The binder covers a largely hydrophobic surface on 40S ribosomal protein S12 from Plasmodium. One face of a helix near the target's N-terminus forms the centre of this patch, and an acidic loop leading into a later helix forms one edge. The structures and binding outcomes described here are all computed, and none has been measured.

Target sequence: MIFMASYPFIFIMVIKNAHVHDGLKIGIREVIKSIESQEAKVCFLSDVCSEPAYKKLITTLCAEKNIPLFMVQNDSKDLGHWAGLFKLDNEGNARKIIGASSVAVVDFGEDSAEKDFLLSQNQTVTA

Starting binder sequence: NGAERINQALLEELQRAVERAHNPSEEEIRRMEDLVRRLARRVLPKQRARIFVEAVDWYAEYGTAEERMQAIREALIILKGAMQ

Folding the sequences together gives this model.
Amino acid sequence: MIFMASYPFIFIMVIKNAHVHDGLKIGIREVIKSIESQEAKVCFLSDVCSEPAYKKLITTLCAEKNIPLFMVQNDSKDLGHWAGLFKLDNEGNARKIIGASSVAVVDFGEDSAEKDFLLSQNQTVTA
Amino acid sequence: NGAERINQALLEELQRAVERAHNPSEEEIRRMEDLVRRLARRVLPKQRARIFVEAVDWYAEYGTAEERMQAIREALIILKGAMQ
């Protein structure tokens, strides 16, 4: 079961914390790979920007692998911003202002209250 | 210790403000946002506090009153957890 819970500030903090620990997979292709390999611990998907086919695929894969999926109302630019895709030339590269329709967390980094809250809200149990 | 008591007092002040907030004015929302920022800087590690405050600032600039209040409520969840 997929929950449509909306905790955008907490989502932001979880994603940003994971980013600083290199714990994100960004973009539809990388997210799908991480779900299939079961590296993904939670996934985020933009409900407003994703192609319907990609929404259905990611939703189905997360359900099959028992990975929590959070559908967010933010567009791909917001999700990309949270994932750090706006680090312009700070690393000596071309601009990185790129949207992302989906992000998966494979490593939360350090324990945090926001991680604990997130995992407590969207536990799908197929008991 | 005295630092922990100050942090607890700020948390309680923020909790009361959020609990009483029924159609809060712009001034009341800004006050709660300031309390959130102050507490975050005191109780979170510097890098996490910076990220936290940036998110608060984003909502303060672009959010509706309801979105800003929701962000404040979520920030409170994080800060309470960080203070144990």

The binder presents its third and fourth helices to the target. F52, A55, V56 and Y59 on the third and A71, E74, A75 and I78 on the fourth surround target F9, while binder I51 lies across target M13 and K16. Each candidate is made from the best design so far, called the parent, and is compared with it.

The first candidate combines R48N, F52Y and E54D. Binder R48 rests on target S112 and forms a salt bridge with E114, F52 lies against target F9 and M13, and E54 grazes target K16. In silico, the combination should lower affinity sharply. No reliable complex emerges. A hydroxyl at position 52 may be costly among nonpolar groups, but the three effects cannot be separated.

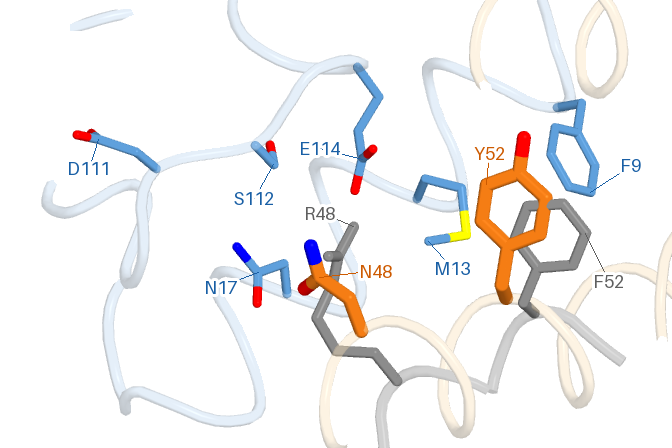
R48N and F52Y near target F9, M13, S112 and E114, with old side chains in gray, new ones in orange and target residues in blue. The close-ups each come from a single predicted structure, whose polar contacts are dashed; only those that persist from model to model count as bonds in the text.

F52M alone replaces the aromatic ring that meets target F9 and M13. Predicted binding goes up, and this candidate becomes the parent. Methionine keeps both contacts, while binder Q47 now reaches target V20 and I51 reaches target N17. A flexible hydrophobic chain probably lets the helix settle more closely than a rigid ring does.

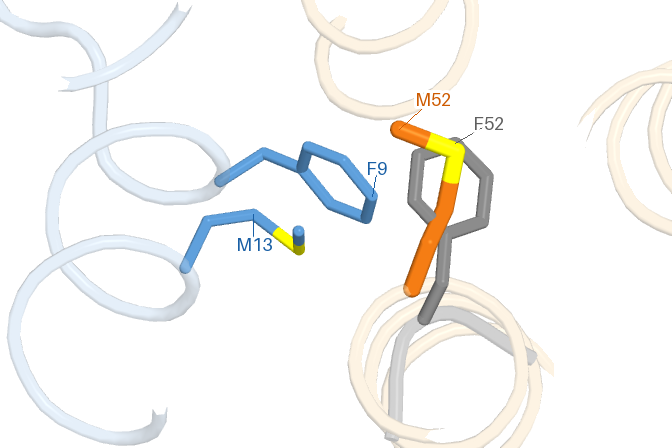
F52M beside target F9 and M13.

R48D and E74K reverse two charges. R48 pairs with target E114, and E74 lies against target Y7, F9 and I10, hydrogen bonding to the backbone of the latter two. The changes are expected to make the binder bind far worse. Its position becomes uncertain. Aspartate would face an acidic loop, and lysine cannot accept hydrogen bonds from the backbone amides typically exposed at the start of a helix; either could be responsible.

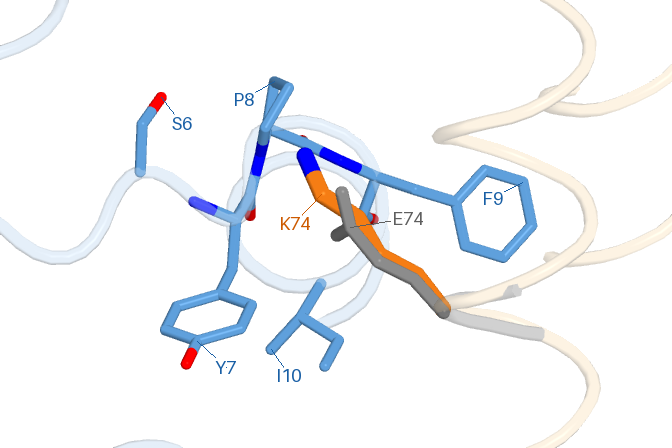
E74K laid onto the parent's pose, near target Y7, F9 and I10.

The next candidate carries A71V, E74R and A75M. All three original residues touch target F9, and E74 also supplies the backbone hydrogen bonds. In silico, affinity should fall steeply. The model finds no convincing arrangement. Loss of the carboxylate and simultaneous enlargement of two alanines beside the target's ring are both plausible causes.

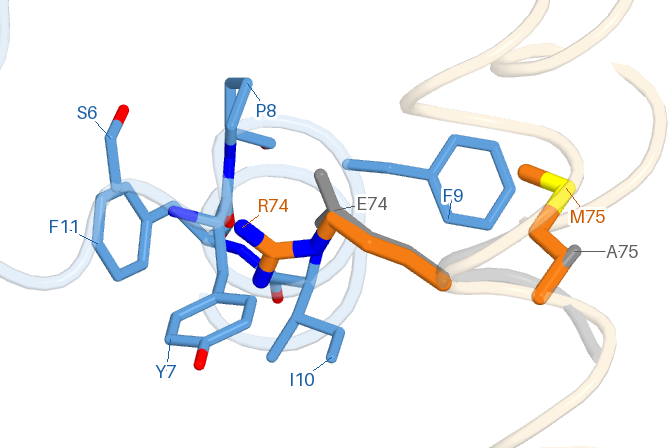
E74R and A75M laid onto the parent's pose, around target Y7, F9 and I10.

M52S and A75V alter the methionine on target F9 and M13 and an alanine on F9. Computed binding goes down a long way. The candidate has no dependable docked position. Serine probably leaves a hydrophobic surface uncovered, and the β-branched valine is poorly suited to a helix, though neither is tested alone.

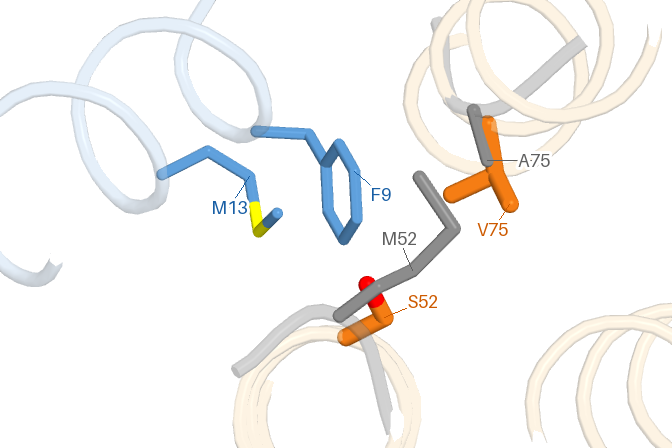
M52S and A75V beside target F9 and M13.

M52L, I78A and G81N come next. M52 covers target F9 and M13, binder I78 spans target F9, I10, M13 and E114, and G81 just reaches target A113. The resulting binder is predicted to bind much worse. Its placement is unresolved. Trimming the widely connected I78 is a likely contributor, so the result says little about leucine at 52.

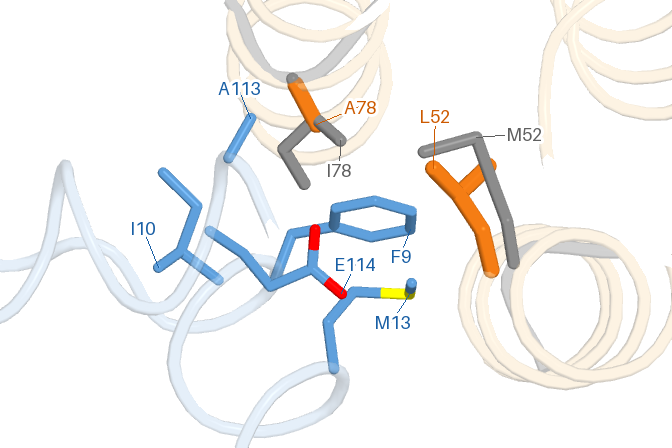
I78A and M52L laid onto the parent's pose, near target F9, I10, M13 and E114.

R48Q alone replaces the arginine that touches target S112 and pairs with E114. In silico, it should leave affinity about the same, so the parent stays. Glutamine hydrogen bonds to target E110 and the backbone of D111. These bonds may compensate for the salt bridge, which appears dispensable.

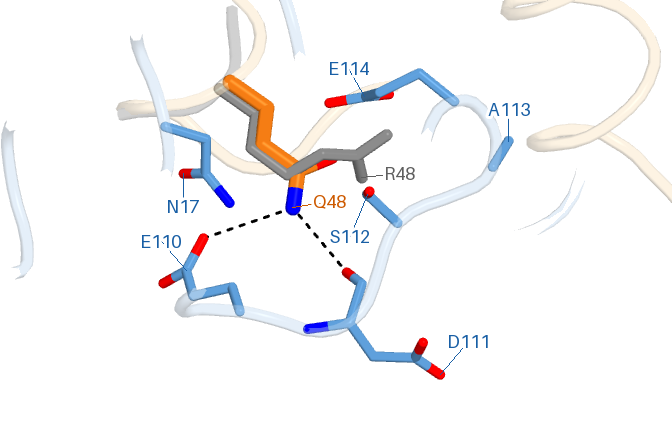
R48Q among target E110, D111, S112 and E114.

Q47L changes the glutamine lying against target V20. Predicted binding stays put, and the substitution is not kept. Leucine touches the same valine and finds no further partner, so added hydrophobicity seems to offer little at this edge.

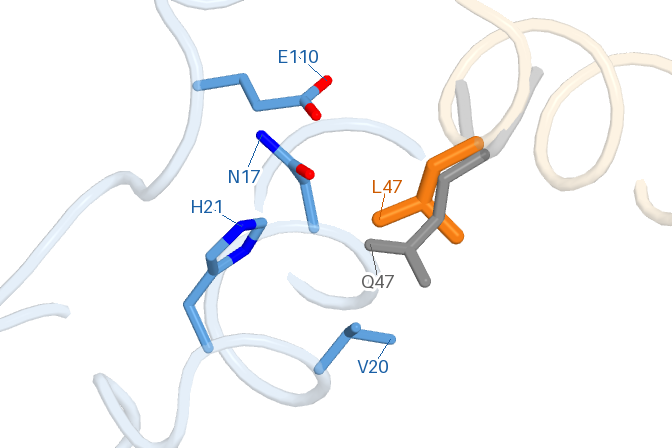
Q47L near target N17, V20 and H21.

W58E is paired with A75F. In the parent, binder W58 rests on target D78 and H81, and A75 touches target F9. The pair is predicted to make the binder bind better, and both substitutions pass to the new parent. E58 only brushes target H81, whereas F75 meets target F9 and M13. Binder Q70 gains contact with F9 as M52, A55 and V56 lose it. The ring at 75 may take over their packing role, but its share of the gain is unknown.

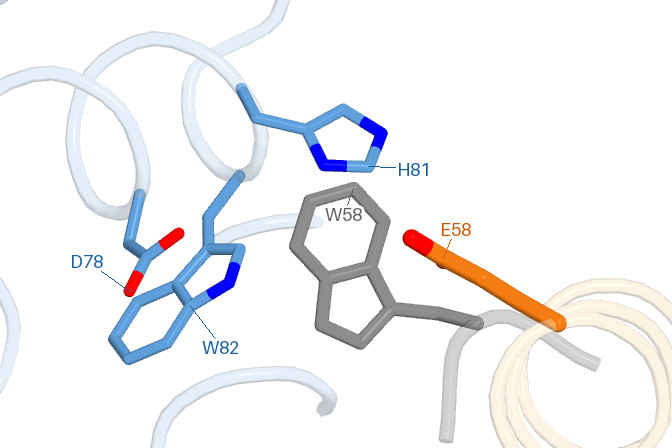
W58E near target D78, H81 and W82.

Q47L now returns alongside A71Y, at binder positions that touch target V20 and F9, respectively. In silico, the two should greatly reduce affinity. L47 only skims target V20 and H21, while Y71 remains on F9. Binder Q70 and I77 gain target P8 and I10, but I51 loses target N17. Since Q47L was neutral in an earlier parent, the bulky tyrosine is the likelier cause, perhaps by tilting the binder.

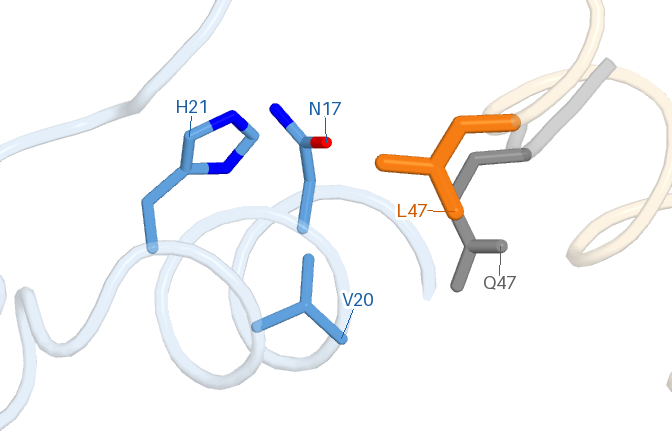
Q47L beside target N17, V20 and H21.

The following candidate combines R48L, A55L and F75A. R48 contacts target S112 and E114, A55 now has no steady partner, and F75 covers target F9 and M13. Modelled binding goes up, and all three are carried forward. L48 lies against target N17, E110 and S112, L55 spans target F9, I12 and M13, and the restored A75 touches F9. Binder M52 and V56 regain F9 while Q70 loses it, and P45 reaches target E110. Moving bulk from the fourth helix to the third plausibly gives a better fit, although no single substitution can be credited.

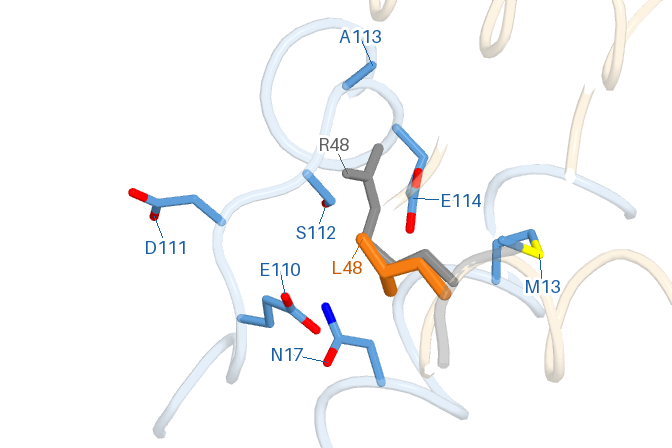
R48L near target N17, E110, S112 and E114.

E58K reverses the charge of a binder residue with no steady target contact. It is expected to make the binder bind worse, and the glutamate stays. Lysine merely grazes target L85. The contacts do not explain the loss, though repulsion from the nearby target K16 and K87 is possible.

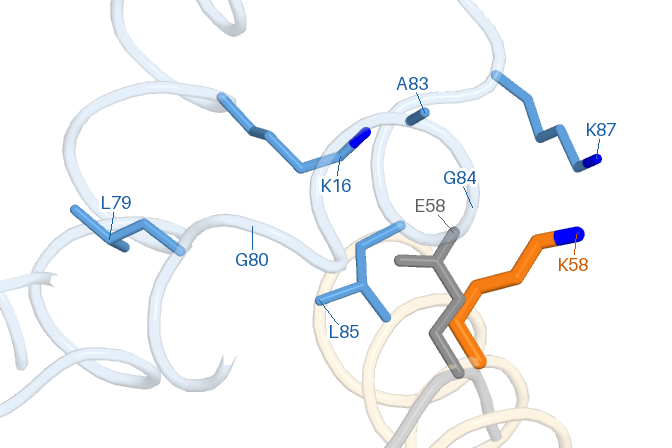
E58K near target K16, L85 and K87.

Y59F and I78K change a tyrosine on target F9 and the isoleucine spanning target F9, I10, M13 and E114. In silico, they should weaken affinity severely. No well-defined complex is obtained. Placing a charge in the mostly nonpolar surroundings of position 78 seems more damaging than removing a hydroxyl at 59, but that remains an inference.

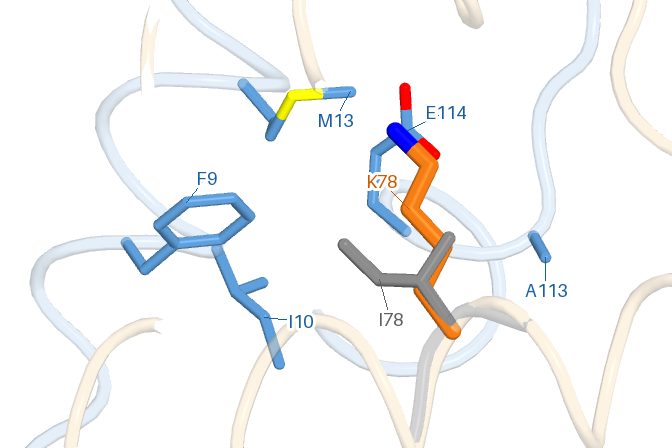
I78K laid onto the parent's pose, among target F9, I10, M13 and E114.

A82F enlarges a binder alanine that only just reaches target A113. Predicted binding drops steeply. The ring does settle against A113, and binder L48 gains target M13, but L48 loses target S112 and P45 loses target E110. The larger side chain probably props the binder away from the acidic loop, showing how a new contact can cost existing ones.

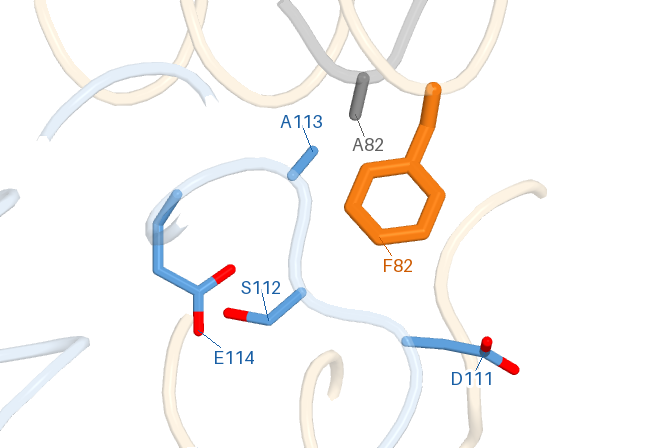
A82F beside target S112, A113 and E114.

E74R is next combined with A82E. In this parent, E74 lies along target Y7 through I10 and retains its backbone hydrogen bonds, while A82 grazes target A113. The binder is computed to bind far worse. It adopts no trustworthy orientation. Arginine again removes the hydrogen bond acceptor, and a glutamate at 82 may also be repelled by target E114.

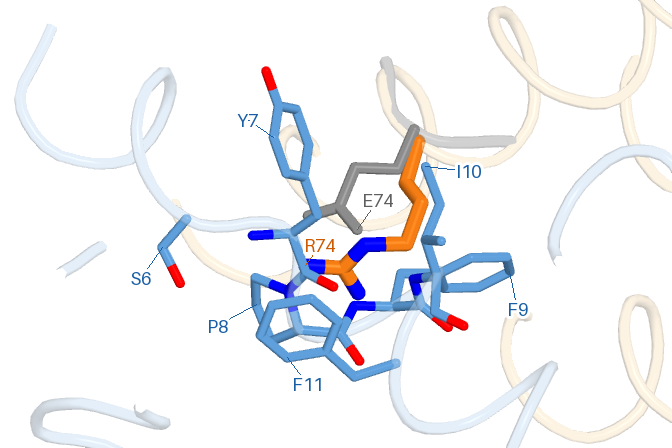
E74R laid onto the parent's pose, near target Y7, P8, F9 and I10.

Another candidate introduces I51Y, E58R and E67Y. Binder I51 lies across target M13, K16 and N17; neither glutamate has a steady target contact. In silico, the set should lower affinity markedly. The bound arrangement is left in doubt. Tyrosine may be too large for position 51, and arginine repeats the positive charge that fared poorly at 58.

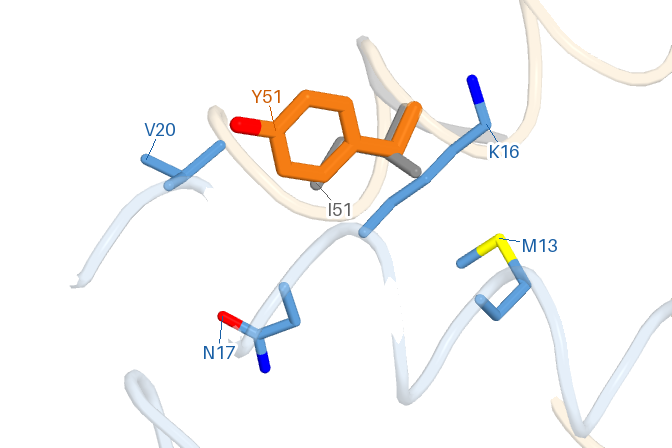
I51Y laid onto the parent's pose, near target M13, K16, N17 and V20.

I51A, Y59W and Q70N alter the same isoleucine, the tyrosine on target F9, and a glutamine that brushes target S6. Expected binding goes down sharply. No credible docking results. Alanine may leave a gap over target M13, and tryptophan may crowd F9, but their effects are confounded.

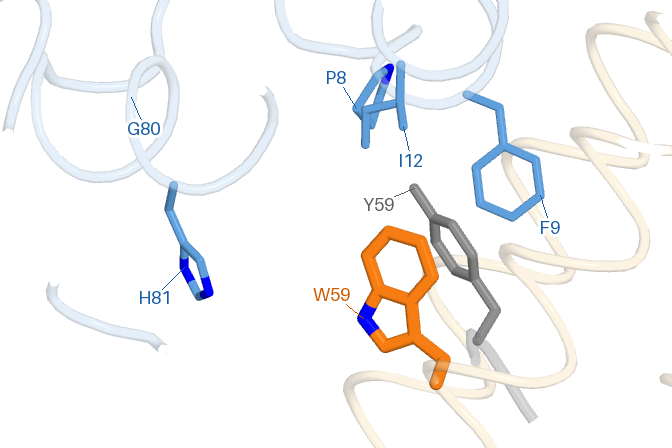
Y59W near target P8, F9 and I12.

D34N removes a charge on the binder's second helix, where the aspartate makes no steady target contact. The binder is predicted to bind no differently, and the parent is retained. Asparagine likewise has no partner. Binder I51 loses target N17, but the near-neutral result fits a position away from the interface.

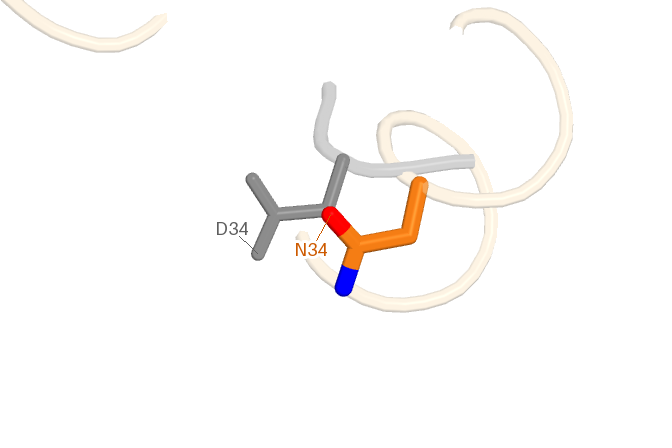
D34N, with no target residue close enough to be drawn.

The best design overall is the candidate made with R48L, A55L and F75A. It differs from the start by R48L, F52M, A55L and W58E, since position 75 has returned to alanine. It is predicted to bind far better than the starting design, and its interface is modelled with confidence.

Final binder sequence: NGAERINQALLEELQRAVERAHNPSEEEIRRMEDLVRRLARRVLPKQLARIMVELVDEYAEYGTAEERMQAIREALIILKGAMQ

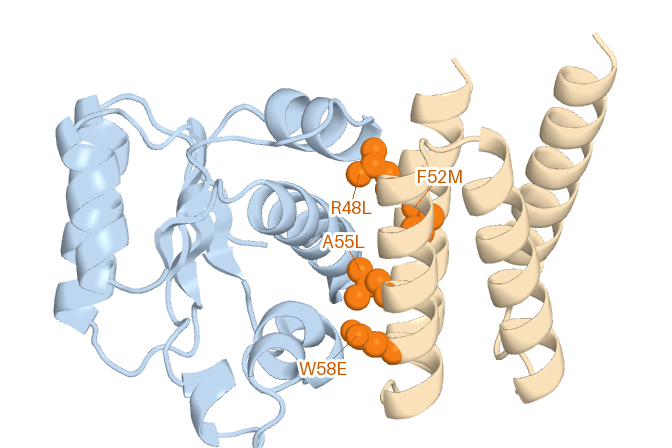
The final complex, with the target in pale blue, the binder in pale orange and the side chains that differ from the start as orange spheres.

For this target, the predictions favor a fitted hydrophobic cover over F9, I10 and M13. Binder I51, M52, L55 and I78 provide medium-sized nonpolar side chains, with V56, Y59 and I77 completing the rim. Only methionine at 52 shows a gain in isolation. They also favor glutamate at binder position 74, hydrogen bonded to the backbone of target F9 and I10. Position 48 needs no salt bridge: glutamine is tolerated, and leucine serves in the best design.

The predictions favor keeping binder positions 71 and 82 small, and alanine at 75 when 55 is leucine, although phenylalanine fits at 75 in a design with alanine at 55. They argue directly against a large ring at 82 and lysine in place of glutamate at 58. With less certainty, because other substitutions accompany them, they also argue against a positive charge at 74 or 78, shrinking 51, 52 or 78, and placing tyrosine at 51, 52 or 71.